# An antibody Fv against a ribbon-helix-helix CopG domain protein

A binder at this site has to meet hydrocarbon and charge side by side. Helices expose nonpolar residues among acidic and basic ones, while an adjoining loop presents carboxylates and backbone groups that cost energy to strip of water unless they find new partners. The target was a ribbon-helix-helix CopG domain-containing protein from candidate division MSBL1, possibly only one domain of it. All structures and outcomes described here were computed, and none came from binding measurements.

Target sequence: MKRKVQMSLDEKQVGRIDEILDRVDVPRSTFVNMLLEDINFVLRNIEDNPGYYIEERILSRFYSLGLIEYEELVKTLGPKRASEISSIVNSVRKYKKWREERS

Starting Fv: VH: QVQLVQSGAEVKKPGASVKVSCKASGYTFTSYRIHWVRQAPGQRLEWMGWIIPRYGTTRYSQKFQDRVTITRDTSTTTAYMELSSLRSEDTAVYYCALPDRSSLSRVLGIWGQGTMVTVSS VL: DIVMTQSPDSLAVSLGERATINCKSSQSLLTSFLEVDDLAWYQQKPGQPPNLLIYWGFIRVSGVPDRFSGSGSGTDFTLTISSLQAEDVAVYYCHQRHSEPYTFGGGTKVEIK

The two are predicted to dock like this:
């Protein structure tokens, strides 16, 4: 169930984000809900190693949406971990396509 | 290499307690939860609970909550599982396990060798 | 609790033939993160701990032969061994990590016919 909420947001930041999201065909509300889910995940798991796991979770989501490229994963996570994550995300993309094409 | 080495087999009488150790090496001990899973002979695996080694915080399966205590010693990188008021149906192999560090899902991918606990009169 | 139901309980397959193992969960295992199912498959040989084969329903762990494949979604999942080898004789378990308590299927024993 979704609830409508009004917010005062920085006009410049919203404009920049909307331009990016339009290029990858992701609605603003979808993106904001994904971020809220990640924030709630952090708060539930703050006693684990949240910085490392949370960074990977967010960057994996951004890579999956096309918001960042492989090179940006490498810059943040290093080449070994970036390769592992990109392989996983690409495998999920391929599997979903494969399933969609079946009747 | 990440390794979990468990204590040796135990034979116990009904009503006693058992404490199984799980020595971890090859990674930062405080960075990952340690899970405990058991398997009675010929039966399915049963998840018992986990511990967050950094803080000592635990979560137990409701089935075991009254009898299980999971602890750790960060100075020896060792986790412990203690099961009290033992019954014959507690005869099982007890495993400690870690999340697979290469996946995004934290699925359990690294397992100790198992500790057989036999409860007989 | 999410109940995991496997079928068949045992399966005899000739070398080189296909083995198919089914797993059904009592609730959807679909997660919002990447929209994947939180379902894993383990292989277990006598006297050994479980060995992780597949997670998220279809992703093979590094080093797992490609004759192992997983498929399905929501509540219905399948593990397929496309060409059974002698070393594949084992008990296979599905496992969910969608919600606590994390539960396992009853297992499927795979044997050579």
């Amino acid at each position: 169930m979704k609830r409508k909420v009004q917010m005062s947001l920085d006009e410049k930041q919203v404009g920049r984000i909307d331009e990016i999201l339009d290029r990858v065909d992701v609605p603003r509300s979808t993106f904001v809900n994904m971020l809220l889910e990640d924030i709630n995940f952090v708060l539930r798991n703050i006693e684990d190693n949240p910085g490392y796991y949370i960074e990977e979770r967010i960057l994996s989501r951004f890579y999956s949406l096309g918001l960042i490229e492989y090179e940006e994963l490498v810059k943040t996570l290093g080449p070994k971990r970036a390769s592992e994550i990109s392989s996983i995300v690409n495998s999920v993309r391929k599997y979903k396509k494969w399933r969609e094409e079946r009747s | 290499q990440v390794q979990l080495v468990q204590s040796g087999a135990e034979v116990k009488k009904p009503g006693a307690s058992v404490k199984v150790s799980c020595k971890a090496s090859g990674y930062t001990f405080t960075s990952y939860r340690i899970h405990w899973v058991r398997q009675a002979p010929g039966q399915r695996l049963e998840w018992m609970g986990w511990i967050i080694p950094r803080y000592g915080t635990t979560r137990y399966s409701q089935k075991f909550q009254d009898r299980v205590t999971i602890t750790r010693d960060t100075s020896t990188t060792t986790a412990y599982m203690e099961l009290s008021s033992l019954r014959s149906e507690d005869t099982a192999v007890y495993y400690c396990a870690l999340p697979d560090r290469s996946s995004l899902s934290r699925v359990l991918g690294i397992w100790g060798q198992g500790t057989m606990v036999t409860v007989s009169s | 609790d999410i109940v995991m139901t496997q079928s068949p309980d045992s399966l005899a397959v000739s070398l080189g033939e296909r083995a198919t193992i089914n797993c059904k969960s009592s609730q959807s295992l679909l997660t919002s993160f990447l929209e994947v199912d939180d379902l894993a498959w383990y292989q277990q040989k006598p006297g050994q701990p479980p060995n992780l084969l597949i997670y998220w329903g279809f992703i093979r762990v590094s080093g797992v032969p490609d004759r192992f494949s997983g498929s399905g979604s929501g509540t219905d999942f399948t593990l397929t061994i496309s060409s059974l080898q002698a070393e594949d004789v084992a008990v296979y378990y599905c496992h969910q990590r969608h919600s606590e308590p994390y539960t396992f299927g009853g297992g499927t024993k795979v044997e050579i016919k």

Numbering is sequential along each chain rather than by an antibody scheme. Binder residues are marked heavy or light, and unmarked residues belong to the target. Each round was made on the running best and compared with it.

## The edges of the interface

Round 1 made the change heavy S31L in CDR-H1, where the serine only grazed N49. The design ranked level with the start, and the change was not kept. Leucine did pack against N49, but covering a polar loop residue with hydrocarbon apparently offered little.

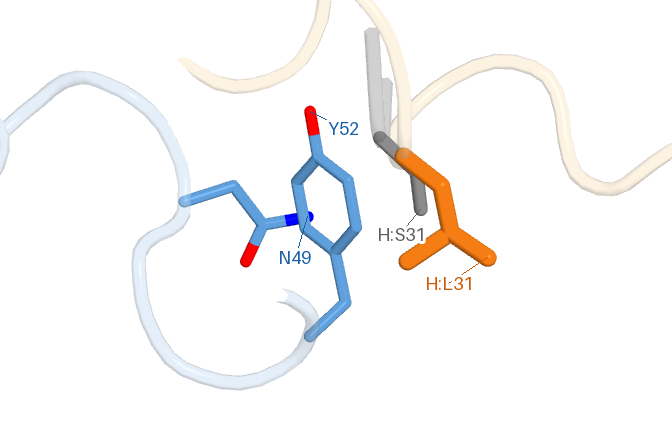
Heavy S31L beside target N49 and Y52, with the old side chain in gray, the new one in orange and target residues in blue. In every panel, a dashed line is a polar contact in that particular model; a bond that most other predictions lack is treated as absent in the text.

In round 2, light S32Y replaced a CDR-L1 serine that hydrogen-bonded to E37. The modelled interface neither improved nor deteriorated, so serine stayed. Tyrosine hydrogen-bonded to K2, lay against N33, M34 and E37, and made backbone hydrogen bonds with E37 and R61. There was evidently room for a ring, although the cost of burying polar groups may have offset the added contact.

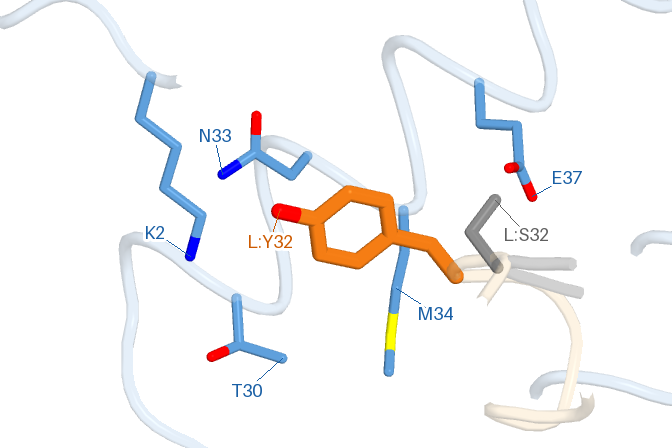
Light S32Y with target K2, T30, N33, M34 and E37.

Round 3 introduced heavy R106K in CDR-H3, where arginine rested on Y53. No effect on affinity was predicted, and the change was dropped. Lysine rested on the same tyrosine, and light F33 gained contact with R61. One long, positive side chain seemed to serve as well as the other.

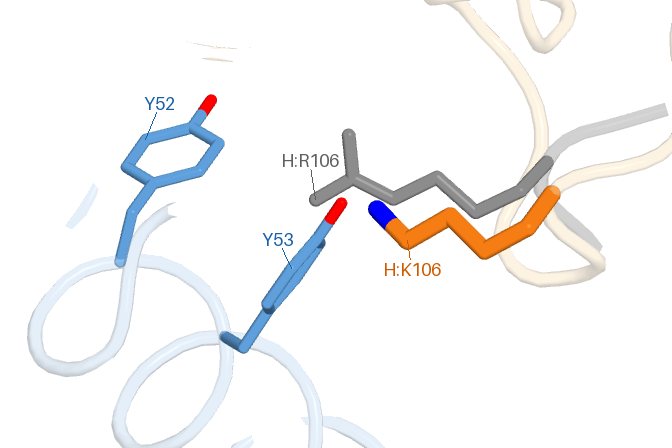
Heavy R106K near target Y52 and Y53.

Heavy T57S, in round 4, removed a methyl group from a CDR-H2 residue in marginal contact with E47. The ranking held steady, and threonine was retained. Serine was equally peripheral to E47, suggesting that the methyl group did little in this arrangement.

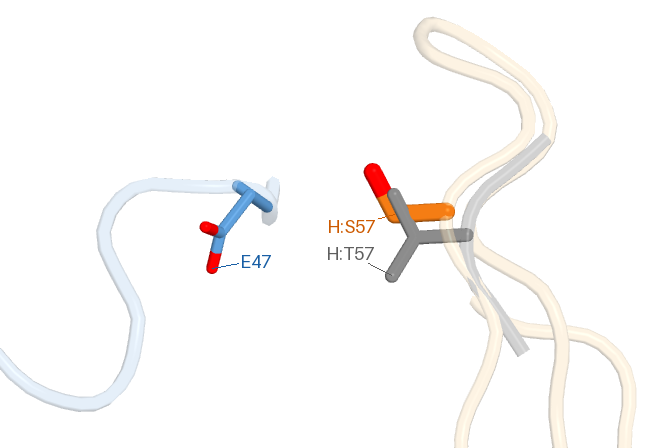
Heavy T57S beside target E47.

## The helical face around I88 and V92

Round 5 combined light Y55G, F58M and I59V, in and beside CDR-L2. Light F58 had packed against S91, V92 and Y95, while light Y55 brushed I88 and light I59 brushed I88 and V92. The variant ranked worse and was discarded. It could not be placed on the target with confidence, so its contacts were unknown. Removing two aromatic rings and shortening a branched side chain plausibly eroded the nonpolar surface facing this helix, but no single change could be blamed.

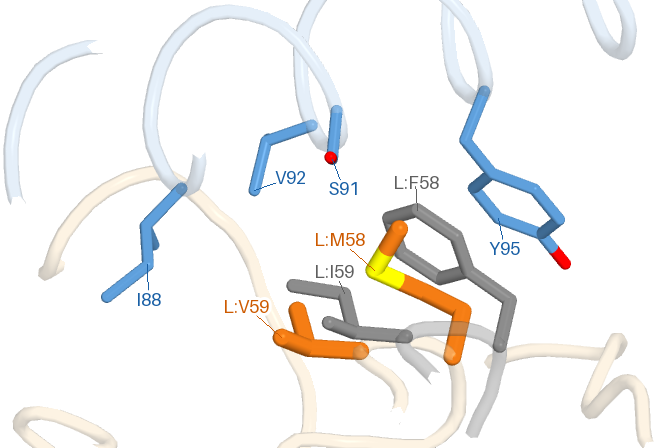
Light F58M and I59V with target I88, S91, V92 and Y95.

Round 6 brought together heavy S103F, heavy L104W and light L34N. Heavy S103 had lightly touched R81 and I88. Heavy L104 had packed on I85 and I88 and made a backbone hydrogen bond with Y53, and light L34 had made one with K96. The modelled interface deteriorated sharply, and the starting design remained the running best. No reliable binding geometry emerged. Two bulky rings may have overcrowded the tip of CDR-H3, although the asparagine could also have unsettled CDR-L1.

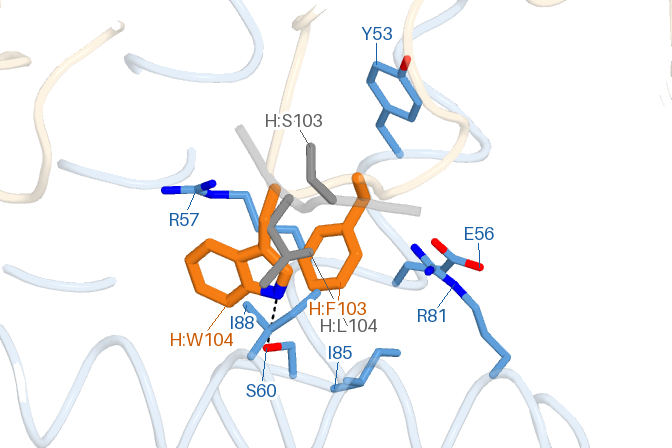
Heavy L104W and S103F with target Y53, E56, R57, S60, R81, I85 and I88.

## The surfaces at Y53 and E37

Round 7 reversed a charge with heavy R106E, at the arginine lying against Y53. This change was expected to enhance affinity, and it entered the running best. Glutamate kept the contact with Y53, while heavy I52 shifted its packing from E47 to D48. Because arginine and lysine had ranked alike, the sign of the charge probably mattered. The glutamate formed no salt bridge in this model, however, and the contacts alone did not explain the gain.

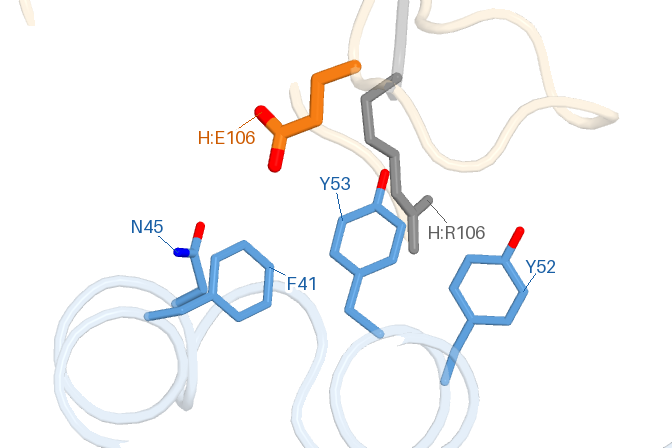
Heavy R106E with target F41, N45, Y52 and Y53.

Round 8 tested light S32W, again replacing the serine bonded to E37. The modelled interaction was about as strong as before, and the change was set aside. Tryptophan spread over K2, N33 and E37 and made a backbone hydrogen bond with R61. As with tyrosine, broader coverage of this largely polar patch did not by itself raise the ranking.

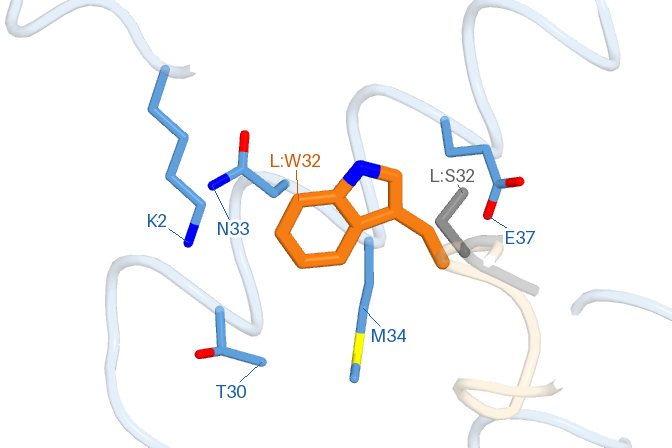
Light S32W against target K2, T30, N33, M34 and E37.

## The loop around D48

In round 9, heavy R33L replaced a CDR-H1 arginine that formed a salt bridge with D48 and a hydrogen bond with N45. Predicted affinity was essentially unchanged, and arginine was kept. Leucine scarcely reached either residue. An exposed ion pair often gains little over separately hydrated charges, which may explain why this one was dispensable.

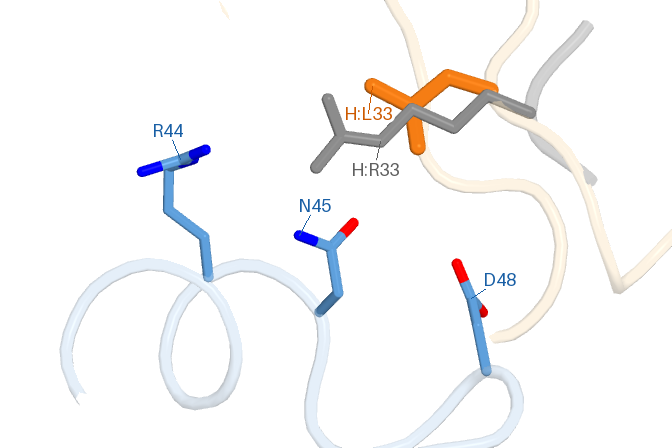
Heavy R33L near target R44, N45 and D48.

Round 10 made heavy I52G, deleting a CDR-H2 side chain that packed against D48. The modelled interface improved, and the glycine was carried forward. It made only faint contact with D48, but heavy T57 now packed against that residue. Removing a hydrophobic group from beside the carboxylate may have let the aspartate settle closer to the more polar parts of the loop.

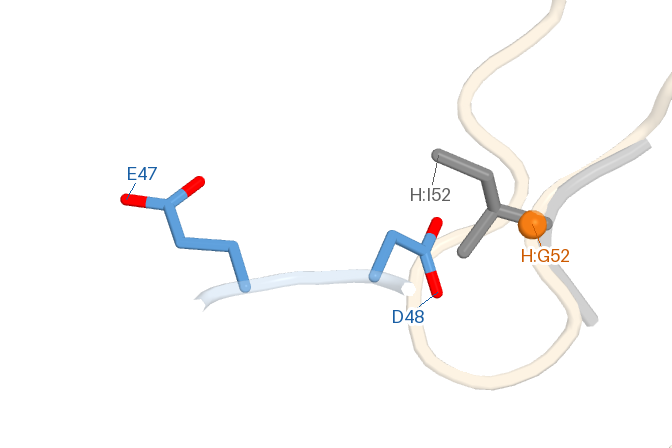
Heavy I52G beside target E47 and D48.

## Light-chain loops and CDR-H3 along the helices

Round 11 exchanged isomers with light I59L, at a position that skimmed I88 and V92. The design ranked no better or worse and was not adopted. Leucine packed against I88, but heavy S103 lost a backbone hydrogen bond with R81 and heavy L104 lost contact with S60. The local gain and the distant losses may have cancelled.

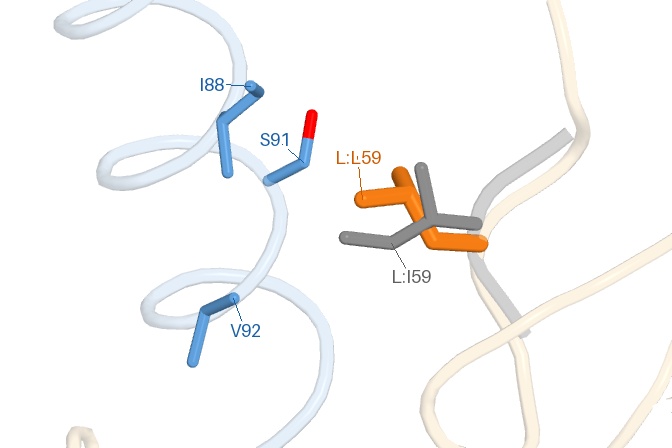
Light I59L with target I88, S91 and V92.

Heavy R101L followed in round 12, replacing a CDR-H3 arginine at the fringe of Y52 and R81. It left the modelled interaction much as it was, so arginine remained. Leucine kept only slight contact with R81. Heavy S31 and Y32 gained hydrogen bonds to the G51 backbone, while the bonds from heavy R33 to N45 and from heavy S103 to R81 disappeared. The position appeared to contribute little directly.

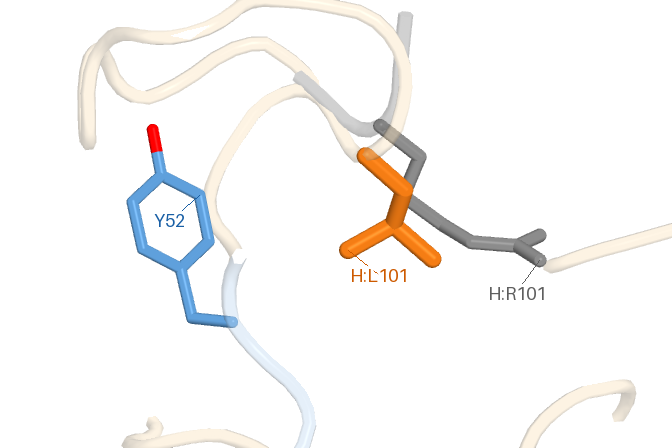
Heavy R101L near target Y52.

Round 13 combined light T31N, S32W and I59L. Light T31 had no consistent contact with the target, light S32 was hydrogen-bonded to E37, and light I59 lay at the edge of I88 and V92. The combination ranked better, and all three changes joined the running best. Tryptophan covered K2, T30, N33, M34 and E37 and made a backbone hydrogen bond with R61. The asparagine had no steady partner, and the leucine only brushed I88 and S91.

Nearby, light F33 gained a backbone hydrogen bond with R61 and light E35 packed on M34. Light S71 reached W98, while heavy S103 lost its bond with R81. Light S32W and I59L had each been neutral alone, the former before heavy I52G was present, and light T31N was never isolated. A better-seated CDR-L1 was a plausible explanation, but the credit could not be assigned to any one change.

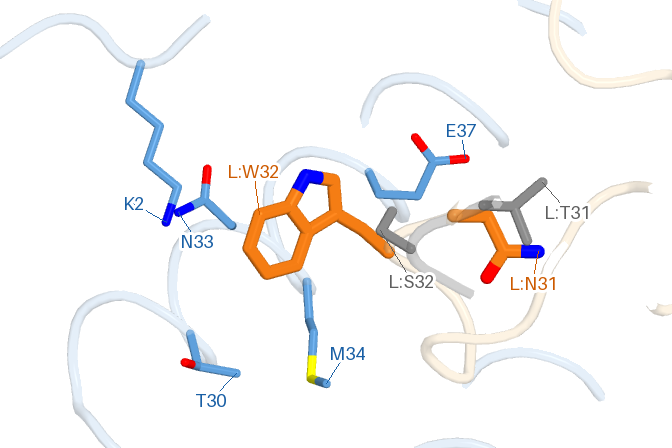
Light S32W and T31N with target K2, T30, N33, M34 and E37.

Round 14 introduced three charges through heavy P53R, S102E and L104E. Heavy P53 had been in slight contact with D48, heavy S102 had made a backbone hydrogen bond with R81, and heavy L104 had packed against I85 and I88. These changes were expected to reduce affinity greatly and were rejected. The prediction yielded no trustworthy arrangement of the complex. Placing a carboxylate against two isoleucines was a likely cost, though losing the proline or adding the other glutamate could also have contributed.

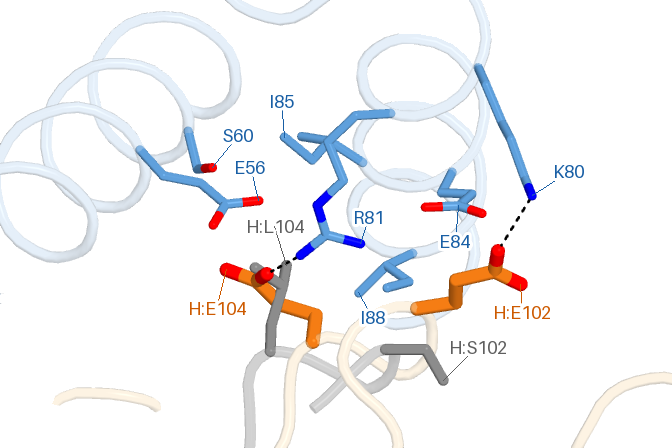
Heavy L104E and S102E with target E56, S60, K80, R81, E84, I85 and I88.

## Contacts at R81 and the CDR1 loops

Round 15 applied heavy S102N to the serine that shared a backbone hydrogen bond with R81. The modelled interface was of similar quality, and serine stayed. Asparagine preserved the bond, and heavy Y32 gained one to the G51 backbone. A main-chain interaction could presumably accommodate either small polar side chain.

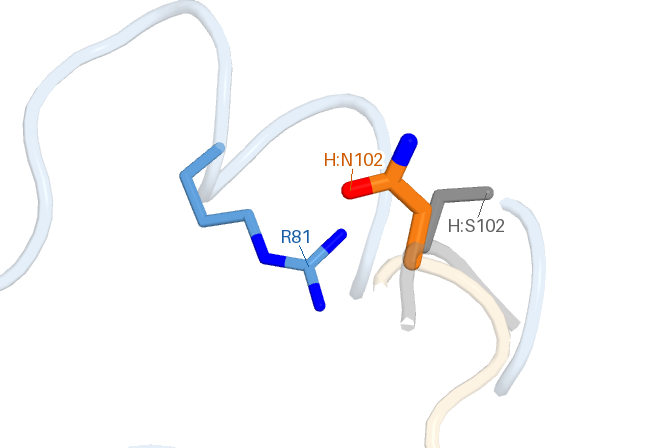
Heavy S102N beside target R81.

In round 16, heavy S31Y altered a residue whose backbone was by then hydrogen-bonded to that of G51. The ranking did not move appreciably, and the change was not retained. Tyrosine kept the bond and lay against P50 and G51. Heavy W50 also gained contact with D48, and heavy D100 a backbone hydrogen bond with Y52. As with leucine in round 1, extra packing at this edge seemed to add little.

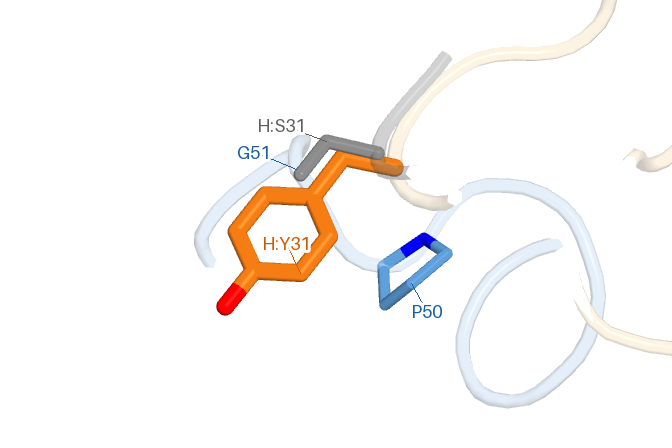
Heavy S31Y against target P50 and G51.

Round 17 made light L30F, at a CDR-L1 position with no persistent target contact. The modelled interaction got stronger, and the variant became the running best. Phenylalanine had no stable contact either, and the differences appeared in the heavy chain. Heavy E106 formed a salt bridge with R44, heavy R33 hydrogen-bonded to the E47 backbone, and heavy S103 regained its backbone bond with R81, while heavy Y55 lost its packing on E47. The ring may have altered the shape of CDR-L1 and thus the seating of the Fv, but the contacts did not establish a mechanism.

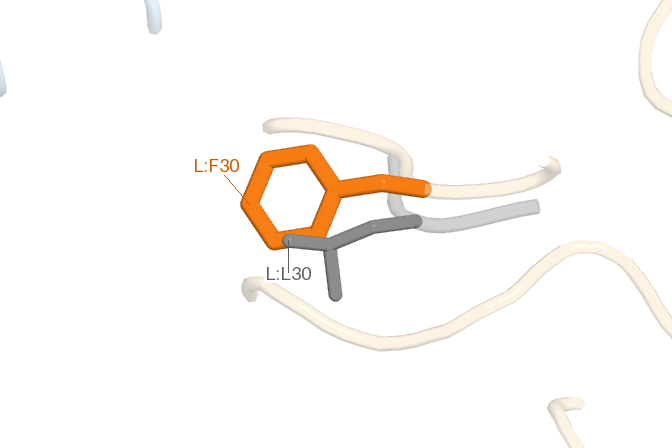
Light L30F, with no target residue close enough to be drawn.

## The interface as a whole

The overall best design carried heavy I52G and R106E with light L30F, T31N, S32W and I59L. It ranked far better than the start, and its interface was predicted with confidence.

Final Fv: VH: QVQLVQSGAEVKKPGASVKVSCKASGYTFTSYRIHWVRQAPGQRLEWMGWIGPRYGTTRYSQKFQDRVTITRDTSTTTAYMELSSLRSEDTAVYYCALPDRSSLSEVLGIWGQGTMVTVSS VL: DIVMTQSPDSLAVSLGERATINCKSSQSLFNWFLEVDDLAWYQQKPGQPPNLLIYWGFLRVSGVPDRFSGSGSGTDFTLTISSLQAEDVAVYYCHQRHSEPYTFGGGTKVEIK

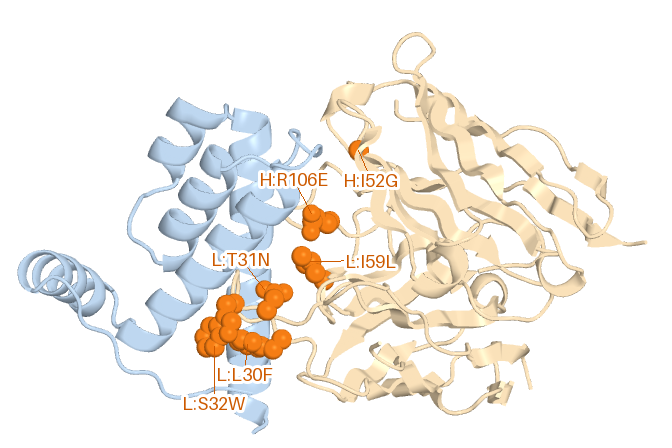
The final complex, with the target in pale blue, the binder in pale orange and side chains that differ from the start as orange spheres.

The predictions favored a nonpolar surface against the helical face, with heavy L104 on I85 and I88, light W56 on I88 and V92, and light F58 on S91, V92 and Y95. Light W32 covered the patch around M34 and E37, although it was part of a gain only in combination. Light F30 helped without steady contact of its own.

Around this core, the models favored glutamate over arginine or lysine at heavy 106, which finally paired with R44, and acidic light E35 and D37 faced K96 and R99. They preferred glycine to isoleucine at heavy 52, with D48 ultimately held by hydrogen bonds from heavy residues 54 to 57, mostly involving backbone. Heavy S102 and S103 made backbone bonds with R81.

The changes tried at heavy 31, 33, 57 and 101 brought no predicted benefit. On the evidence of combined changes only, the predictions argued against stripping the aromatic residues in and beside CDR-L2, and against putting bulky rings or negative charges at the tip of CDR-H3, particularly in place of heavy L104.